The target was a helix-turn-helix domain protein from Lactobacillales.

Target sequence: MQKMTLKTLRTLKNWRQADAAKAIDVSVNTWGNWERGKTEPTVTQAYQIATTFGVSIDDIIFLHKIAV

Starting minibinder sequence: SEEREELERKILRTKAKINDGLDEMEEKYPDDPGFEEALAIKEKAAAYMKEALTASVEELKKLLKLMKKELKKMKKIVRSVREKYGVKPSEDDD

Predicted structure:
């Protein structure tokens, strides 16, 4: 199973952070914070991202934190 | 509301940790019987995540608790399997 970060999903579409932010209707700072793992989206926003990039929500890596 | 959004973020965070546990099981221990349990936990967590889209704030609090229970189960499985297969033995050269 291929998992992708938000950054990878965006760059595969040749999108800037501003393009992704606009597609989800959030600020560029919000999108950038998601990419860096500083904050996380809501559940609603996570499904919007999955729809926008045409992937299953379970194939997206939202946070780079490892559960122990 | 801010409370609703914070609950949703916590649910997503918890779901992501469940997914990390499943990924480790799939990558490192796909033949261990615990992988079947991990898949069941993922499916239940996915159902809770879907319910969260239309849930009230009170329902979100309940869903968060349920999601955290599933995370506890996943952590137990991963910990047990890590112990079963252990850390790589020391190098024999020398």
């Amino acid at each position: 199973m291929q998992k992708m970060t938000l950054k990878t999903l965006r760059t595969l579409k040749n999108w800037r952070q501003a393009d992704a932010a606009k597609a989800i209707d959030v600020s560029v700072n919000t999108w950038g914070n998601w990419e860096r793992g500083k904050t996380e989206p809501t559940v609603t926003q996570a499904y919007q991202i999955a729809t926008t990039f045409g992937v299953s929500i379970d194939d997206i890596i939202f946070l780079h934190k490892i559960a122990v | 509301s801010e409370e609703r959004e914070e609950l949703e973020r916590k649910i997503l965070r918890t779901k992501a940790k469940i997914n990390d546990g499943l990924d480790e099981m799939e990558e490192k221990y796909p033949d261990d019987p615990g992988f079947e349990e991990a898949l069941a936990i993922k499916e239940k967590a996915a159902a809770y995540m879907k319910e969260a889209l239309t849930a009230s704030v009170e329902e979100l609090k309940k869903l968060l608790k349920l999601m955290k229970k599933e995370l506890k189960k996943m952590k137990k499985i991963v910990r047990s399997v890590r112990e079963k297969y252990g850390v790589k033995p020391s190098e024999d050269d020398d």

All structures and binding outcomes described here were computational predictions, and none was measured experimentally.

## Candidate 1: E8Y

In helix 1 of the starting design, which served as the first lead, E8 lay against target T42 and V43 and hydrogen-bonded to the T44 side chain and the backbone of V43 and T44. E8Y amounted to a large downgrade in predicted binding. No reliable pose emerged, probably because tyrosine could not reproduce the hydrogen bonds accepted by a compact carboxylate.

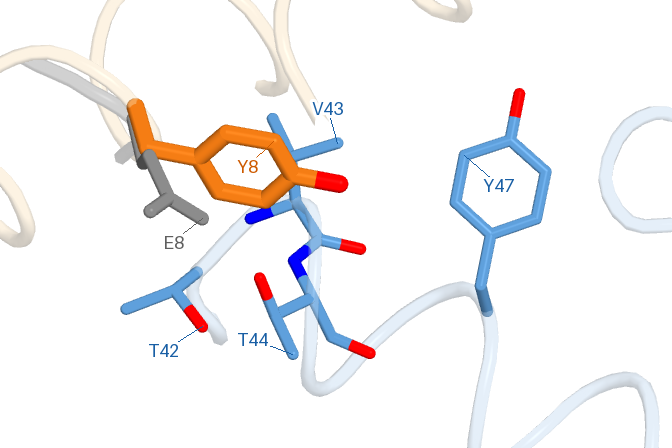
E8Y is overlaid on the lead's pose, with the old side chain in gray, the new one in orange, and target T42, V43, T44 and Y47 in blue. Throughout, dashed lines are the polar contacts of just the one model drawn; the text follows the consensus of the predictions, so the two can differ.

## Candidate 2: R13L

Binder R13, in helix 1, formed a salt bridge with target E40 and rested against L63. Incorporating R13L sharply reduced predicted affinity, and the binder could not be placed with confidence. Leucine might have suited target L63, but it offered no charge to pair with E40.

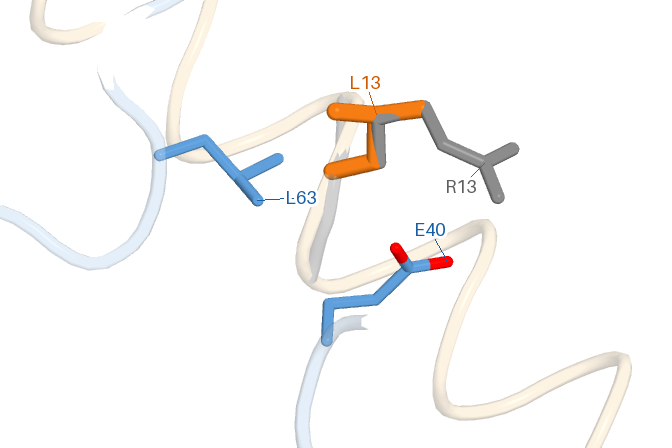
R13L is overlaid on the lead's pose beside target E40 and L63.

## Candidate 3: K42Y

Binder K42, in helix 2, lay against target D58. The K42Y variant was predicted to engage the target far less strongly than the current lead did. Its pose was uncertain, but a flexible, positive side chain plausibly suited the aspartate better than a bulky, neutral ring.

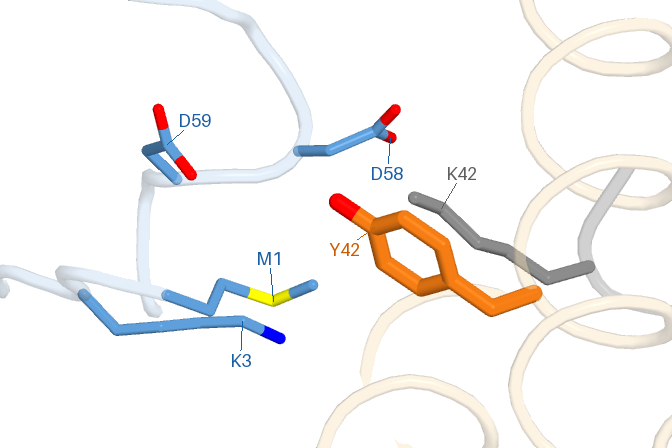
K42Y is shown with target M1, K3, D58 and D59.

## Candidate 4: E5R and E26D

In binder helix 1, E5 contacted target T42, while E26 only grazed target M1. Together, E5R and E26D represented a large downgrade in modelled binding and left no dependable pose. The charge reversal at the better-engaged position was the likelier cause, although neither mutation was tested alone.

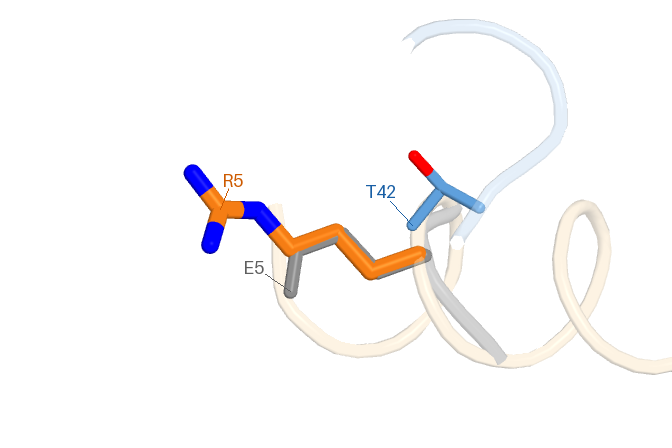
E5R is overlaid on the lead's pose beside target T42.

## Candidate 5: M49Y

Binder M49, in helix 2, sat against the hydrophobic surface of target V43 and Y47. Introducing M49Y greatly lowered computed affinity, and the complex was poorly defined. A rigid ring with a polar hydroxyl may have fitted this surface less readily than pliable methionine.

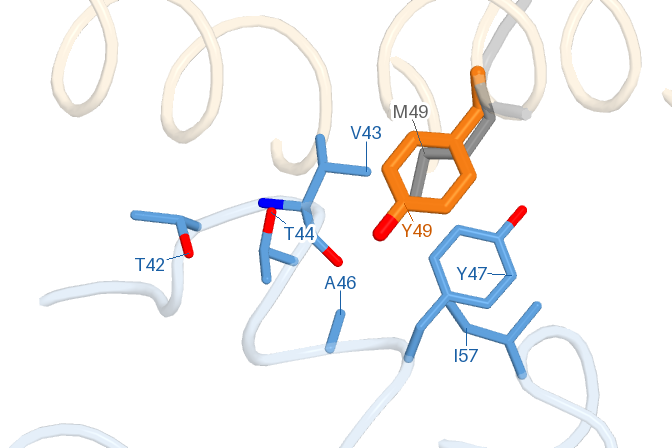
M49Y is overlaid on the lead's pose near target V43, A46, Y47 and I57.

## Candidate 6: M49F

M49F replaced the same methionine, beside target V43 and Y47, with a ring lacking the hydroxyl. This variant was expected to bind much more weakly than the current lead. It too lacked a reliable pose, suggesting that tyrosine's hydroxyl had not been the only difficulty and that shape mattered.

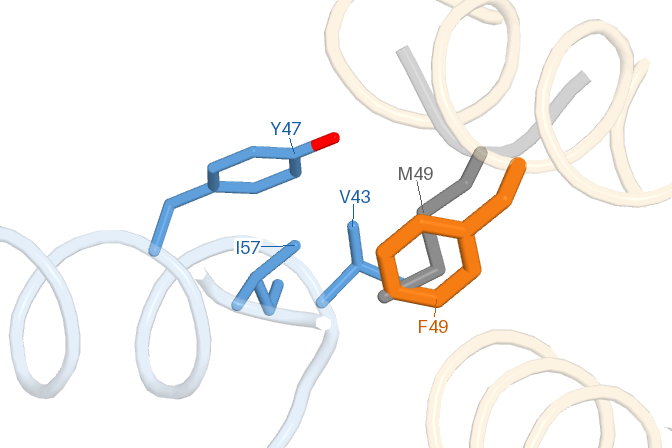
M49F is shown with target V43, Y47 and I57.

## Candidate 7: K17E and M49V

K17E reversed a helix 1 charge that had no stable target partner, and M49V shortened the side chain touching target V43 and Y47. The pair was a severe downgrade to predicted binding, with no clear placement. Valine may have been too short to cover the hydrophobic patch, though an effect of K17E could not be excluded.

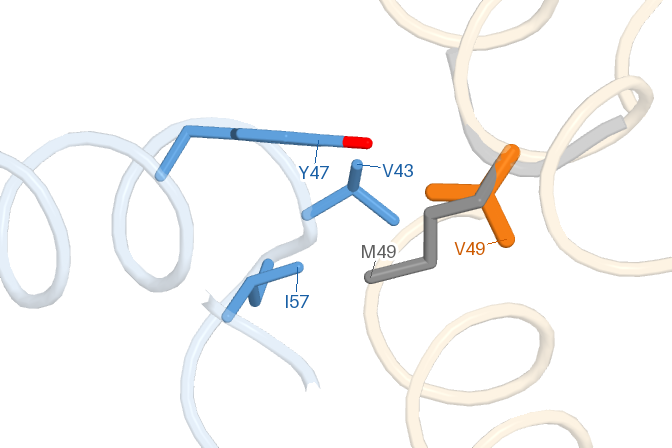
M49V is overlaid on the lead's pose near target V43, Y47 and I57.

## Candidate 8: L12R and L53V

Binder L12, in helix 1, nestled against target P41, A46 and F62, while binder L53, in helix 2, met target V43 and Y47. Incorporating L12R and L53V cut predicted affinity steeply and left the pose unresolved. Burying a charge among nonpolar residues was probably costly, and the shorter valine may have added to the loss.

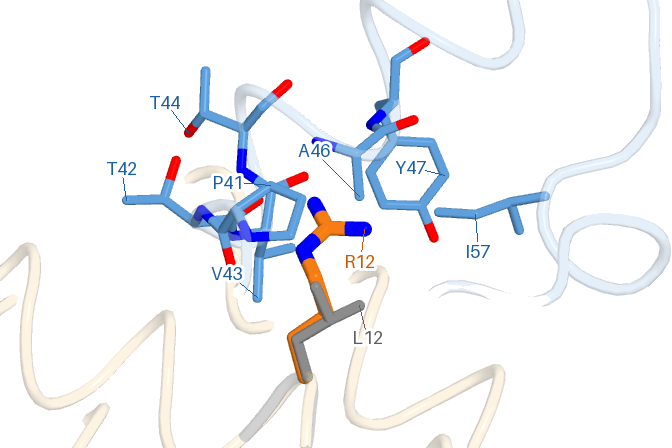
L12R is overlaid on the lead's pose near target P41, V43, A46 and Y47.

## Candidate 9: K17Q and K42Q

K17Q and K42Q neutralized two binder lysines, the first without a regular partner and the second adjoining target D58. The variant was modelled as engaging the target far less strongly than the current lead, still the starting design. No trustworthy pose was obtained. Loss of positive charge near target D58 would explain both this result and K42Y, but K42Q was not examined separately.

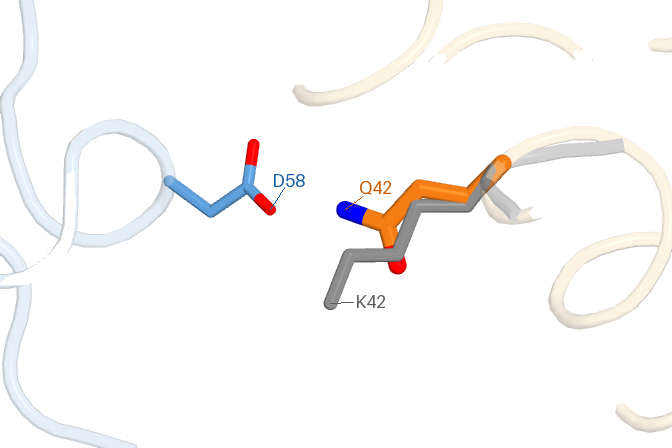
K42Q is overlaid on the lead's pose beside target D58.

## Candidate 10: D23N and K75W

Binder D23, in helix 1, formed a salt bridge with target K3, and binder K75, in helix 3, brushed target V68. D23N with K75W was a large upgrade to predicted binding, and this candidate became the current lead, carrying both mutations forward.

Binder N23 still touched target K3 without the salt bridge, W75 had no persistent target contact, and binder R13 no longer met target L63. These contacts did not explain the gain, which could not be assigned to either mutation alone.

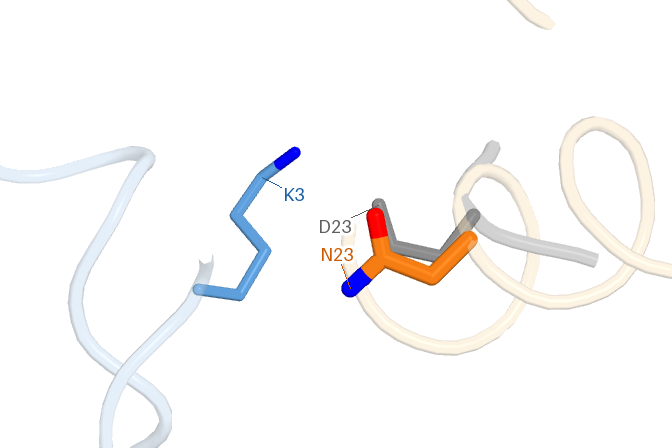
D23N is shown with target K3.

## Candidate 11: E8R

E8R reversed the charge of the binder glutamate that touched target T42 and hydrogen-bonded to V43 and T44. Incorporating it greatly reduced predicted affinity.

R8 kept only a contact with target V43, and the binder shifted. Binder E5 and R9 gained hydrogen bonds to the backbone of target V43 and P41, respectively, and R9 formed a salt bridge with target E40. However, binder R9, I11 and L12 lost their respective contacts with target T42, V43 and P41. As with E8Y, the carboxylate's hydrogen bonds appeared difficult to replace.

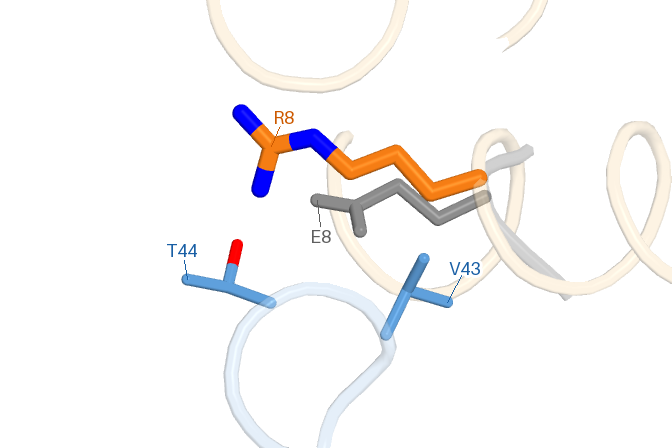
E8R is shown with target V43 and T44, with the previous binder overlaid on the new pose.

## Candidate 12: K15I and N23S

In helix 1, binder K15 formed a salt bridge with target D58, and binder N23 touched target K3. The variant carrying K15I and N23S was predicted to engage the target less strongly than the current lead did.

Neither new residue held a target contact, and binder K42 parted from target D58. Binder A16 now reached target F62 and H64, and binder D20 also met H64. These additions apparently failed to offset the losses at target D58 and K3, whose separate costs remained unknown.

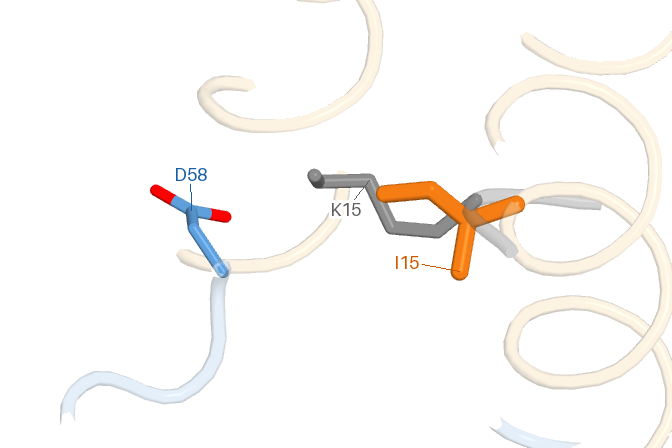
K15I is shown with target D58.

## Candidate 13: M49F

M49F was revisited in the lead containing D23N and K75W, where the methionine still lay against target V43 and Y47. It was a downgrade to computed binding, although this time a pose was retained.

F49 kept both contacts and added target I57, while binder L12 and R13 gained target E40 and L63, respectively. However, L12 lost target A46, and binder K42 lost its packing against target D58. The ring seemed to be accommodated at the expense of the surrounding fit.

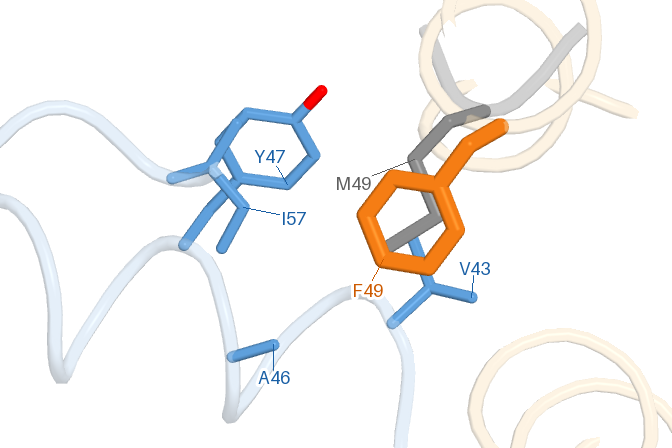
M49F is shown with target V43, A46, Y47 and I57.

## Candidate 14: R9G

Binder R9, in helix 1, lay along target E40 and T42 and hydrogen-bonded to the E40 backbone. Introducing R9G markedly lowered expected affinity, and no convincing complex was found. Glycine removed the whole side chain and may also have destabilized the helix.

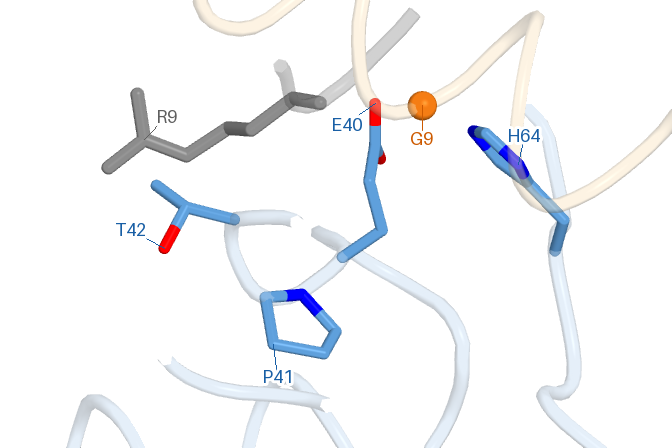
R9G is shown with target E40, P41, T42 and H64.

## Candidate 15: M49K

M49K placed a charge on the binder position facing target V43 and Y47. The variant was predicted to bind far more weakly than the current lead, and its placement was uncertain. Because lysine resembles methionine in length and flexibility, the result pointed to a need for nonpolar character here.

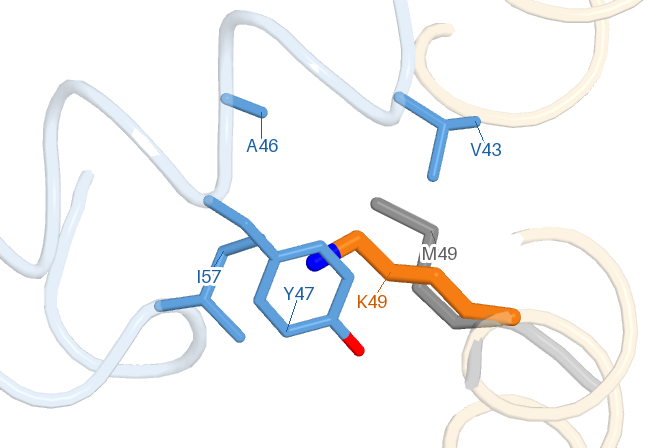
M49K is overlaid on the lead's pose near target V43, A46, Y47 and I57.

## Candidate 16: R9L and K42N

Binder R9 contacted target E40 and T42, and in the current lead binder K42 formed a salt bridge with target D58. R9L with K42N constituted a major downgrade to modelled binding, without a well-defined pose. Each mutation removed a positive charge beside an acidic target residue, so either or both could have been responsible.

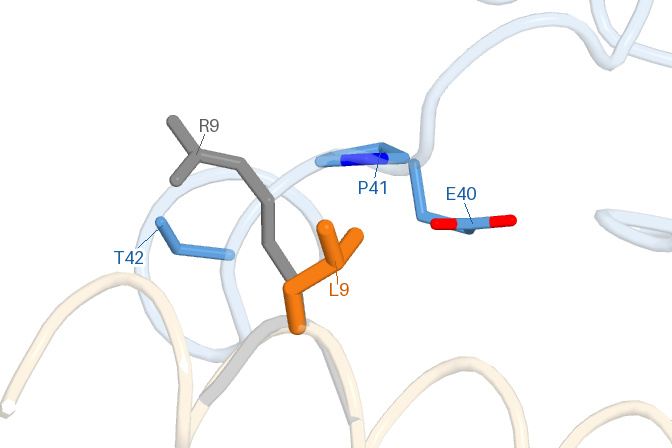
R9L is overlaid on the lead's pose near target E40, P41 and T42.

## Candidate 17: D20R

Binder D20, in helix 1, made no consistent contact with the target. Incorporating D20R boosted predicted affinity, and this candidate became the current lead.

R20 hydrogen-bonded to the backbone of target H64 and I66 and lay against I66. In addition, binder R13 regained target L63, binder K17 met target I66, and binder W75 reached target V68. Arginine's length and hydrogen-bond donors probably secured this target loop in a way that the short aspartate could not.

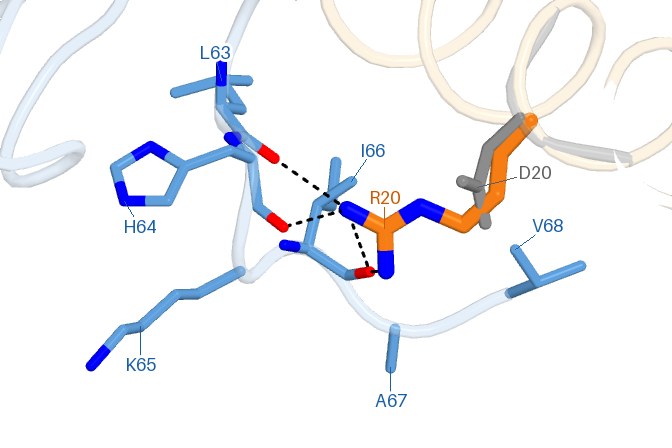
D20R is shown with the target residues from L63 to V68.

## Candidate 18: I77V

I77V trimmed a residue in binder helix 3 that had no sustained target contact. The variant was predicted to engage the target about as strongly as the current lead did, and it was not carried forward.

V77 likewise stayed off the interface. Binder R20 lost its hydrogen bond to target H64, and binder A52 and W75 lost contact with target V43 and V68, respectively, suggesting that these particular interactions contributed little.

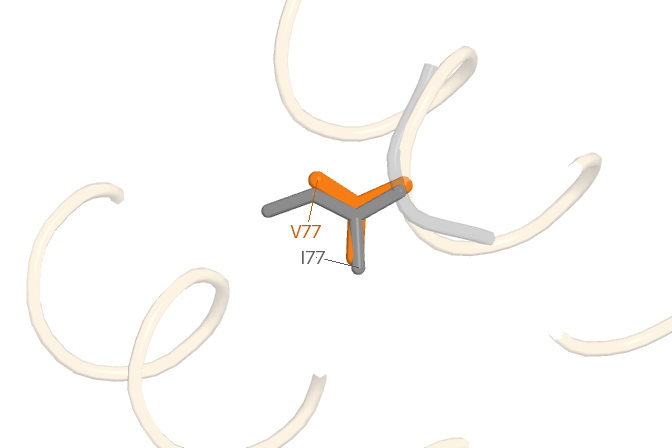
I77V is shown with no target residue near enough to be drawn.

## The resulting design and the target's preferences

The best design overall was candidate 17, which combined D20R, D23N and K75W. It had a confidently modelled interface and was predicted to bind far better than the starting design.

Final sequence: SEEREELERKILRTKAKINRGLNEMEEKYPDDPGFEEALAIKEKAAAYMKEALTASVEELKKLLKLMKKELKKMWKIVRSVREKYGVKPSEDDD

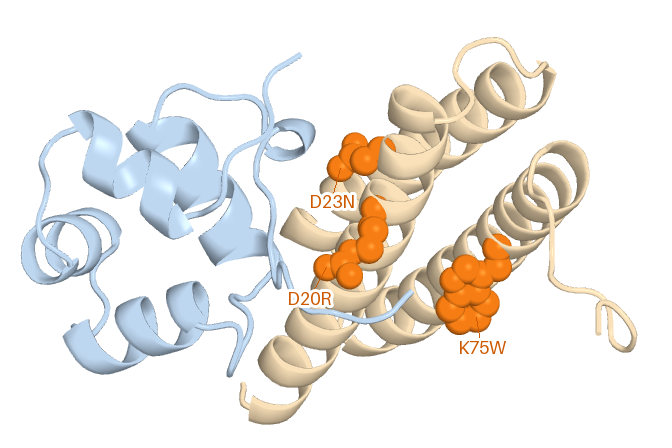
The final complex is shown with the target in pale blue, the binder in pale orange, and the side chains that differ from the start as orange spheres.

The predictions favored a hydrophobic center, with binder I11, L12, A16, M49, A52 and L53 covering target P41, V43, A46, Y47, I57 and F62. At position 49, flexible, nonpolar methionine outperformed the aromatic and charged replacements. The evidence against valine there, and for leucine at positions 12 and 53, came only from paired mutations.

Around this center, they favored glutamate at binder position 8 to hydrogen-bond with target V43 and T44, arginines at 9 and 13 beside target E40, and lysines at 42 and, less certainly, 15 beside target D58. Arginine at 20 extended the interface to the backbone of the target loop around I66. Binder N23 and W75 were favored as a pair, for reasons that remained unclear. The changes to avoid, according to the predictions, were replacing the carboxylate at position 8, removing positive charge near target E40 or D58, and introducing charges or rigid rings into the hydrophobic center.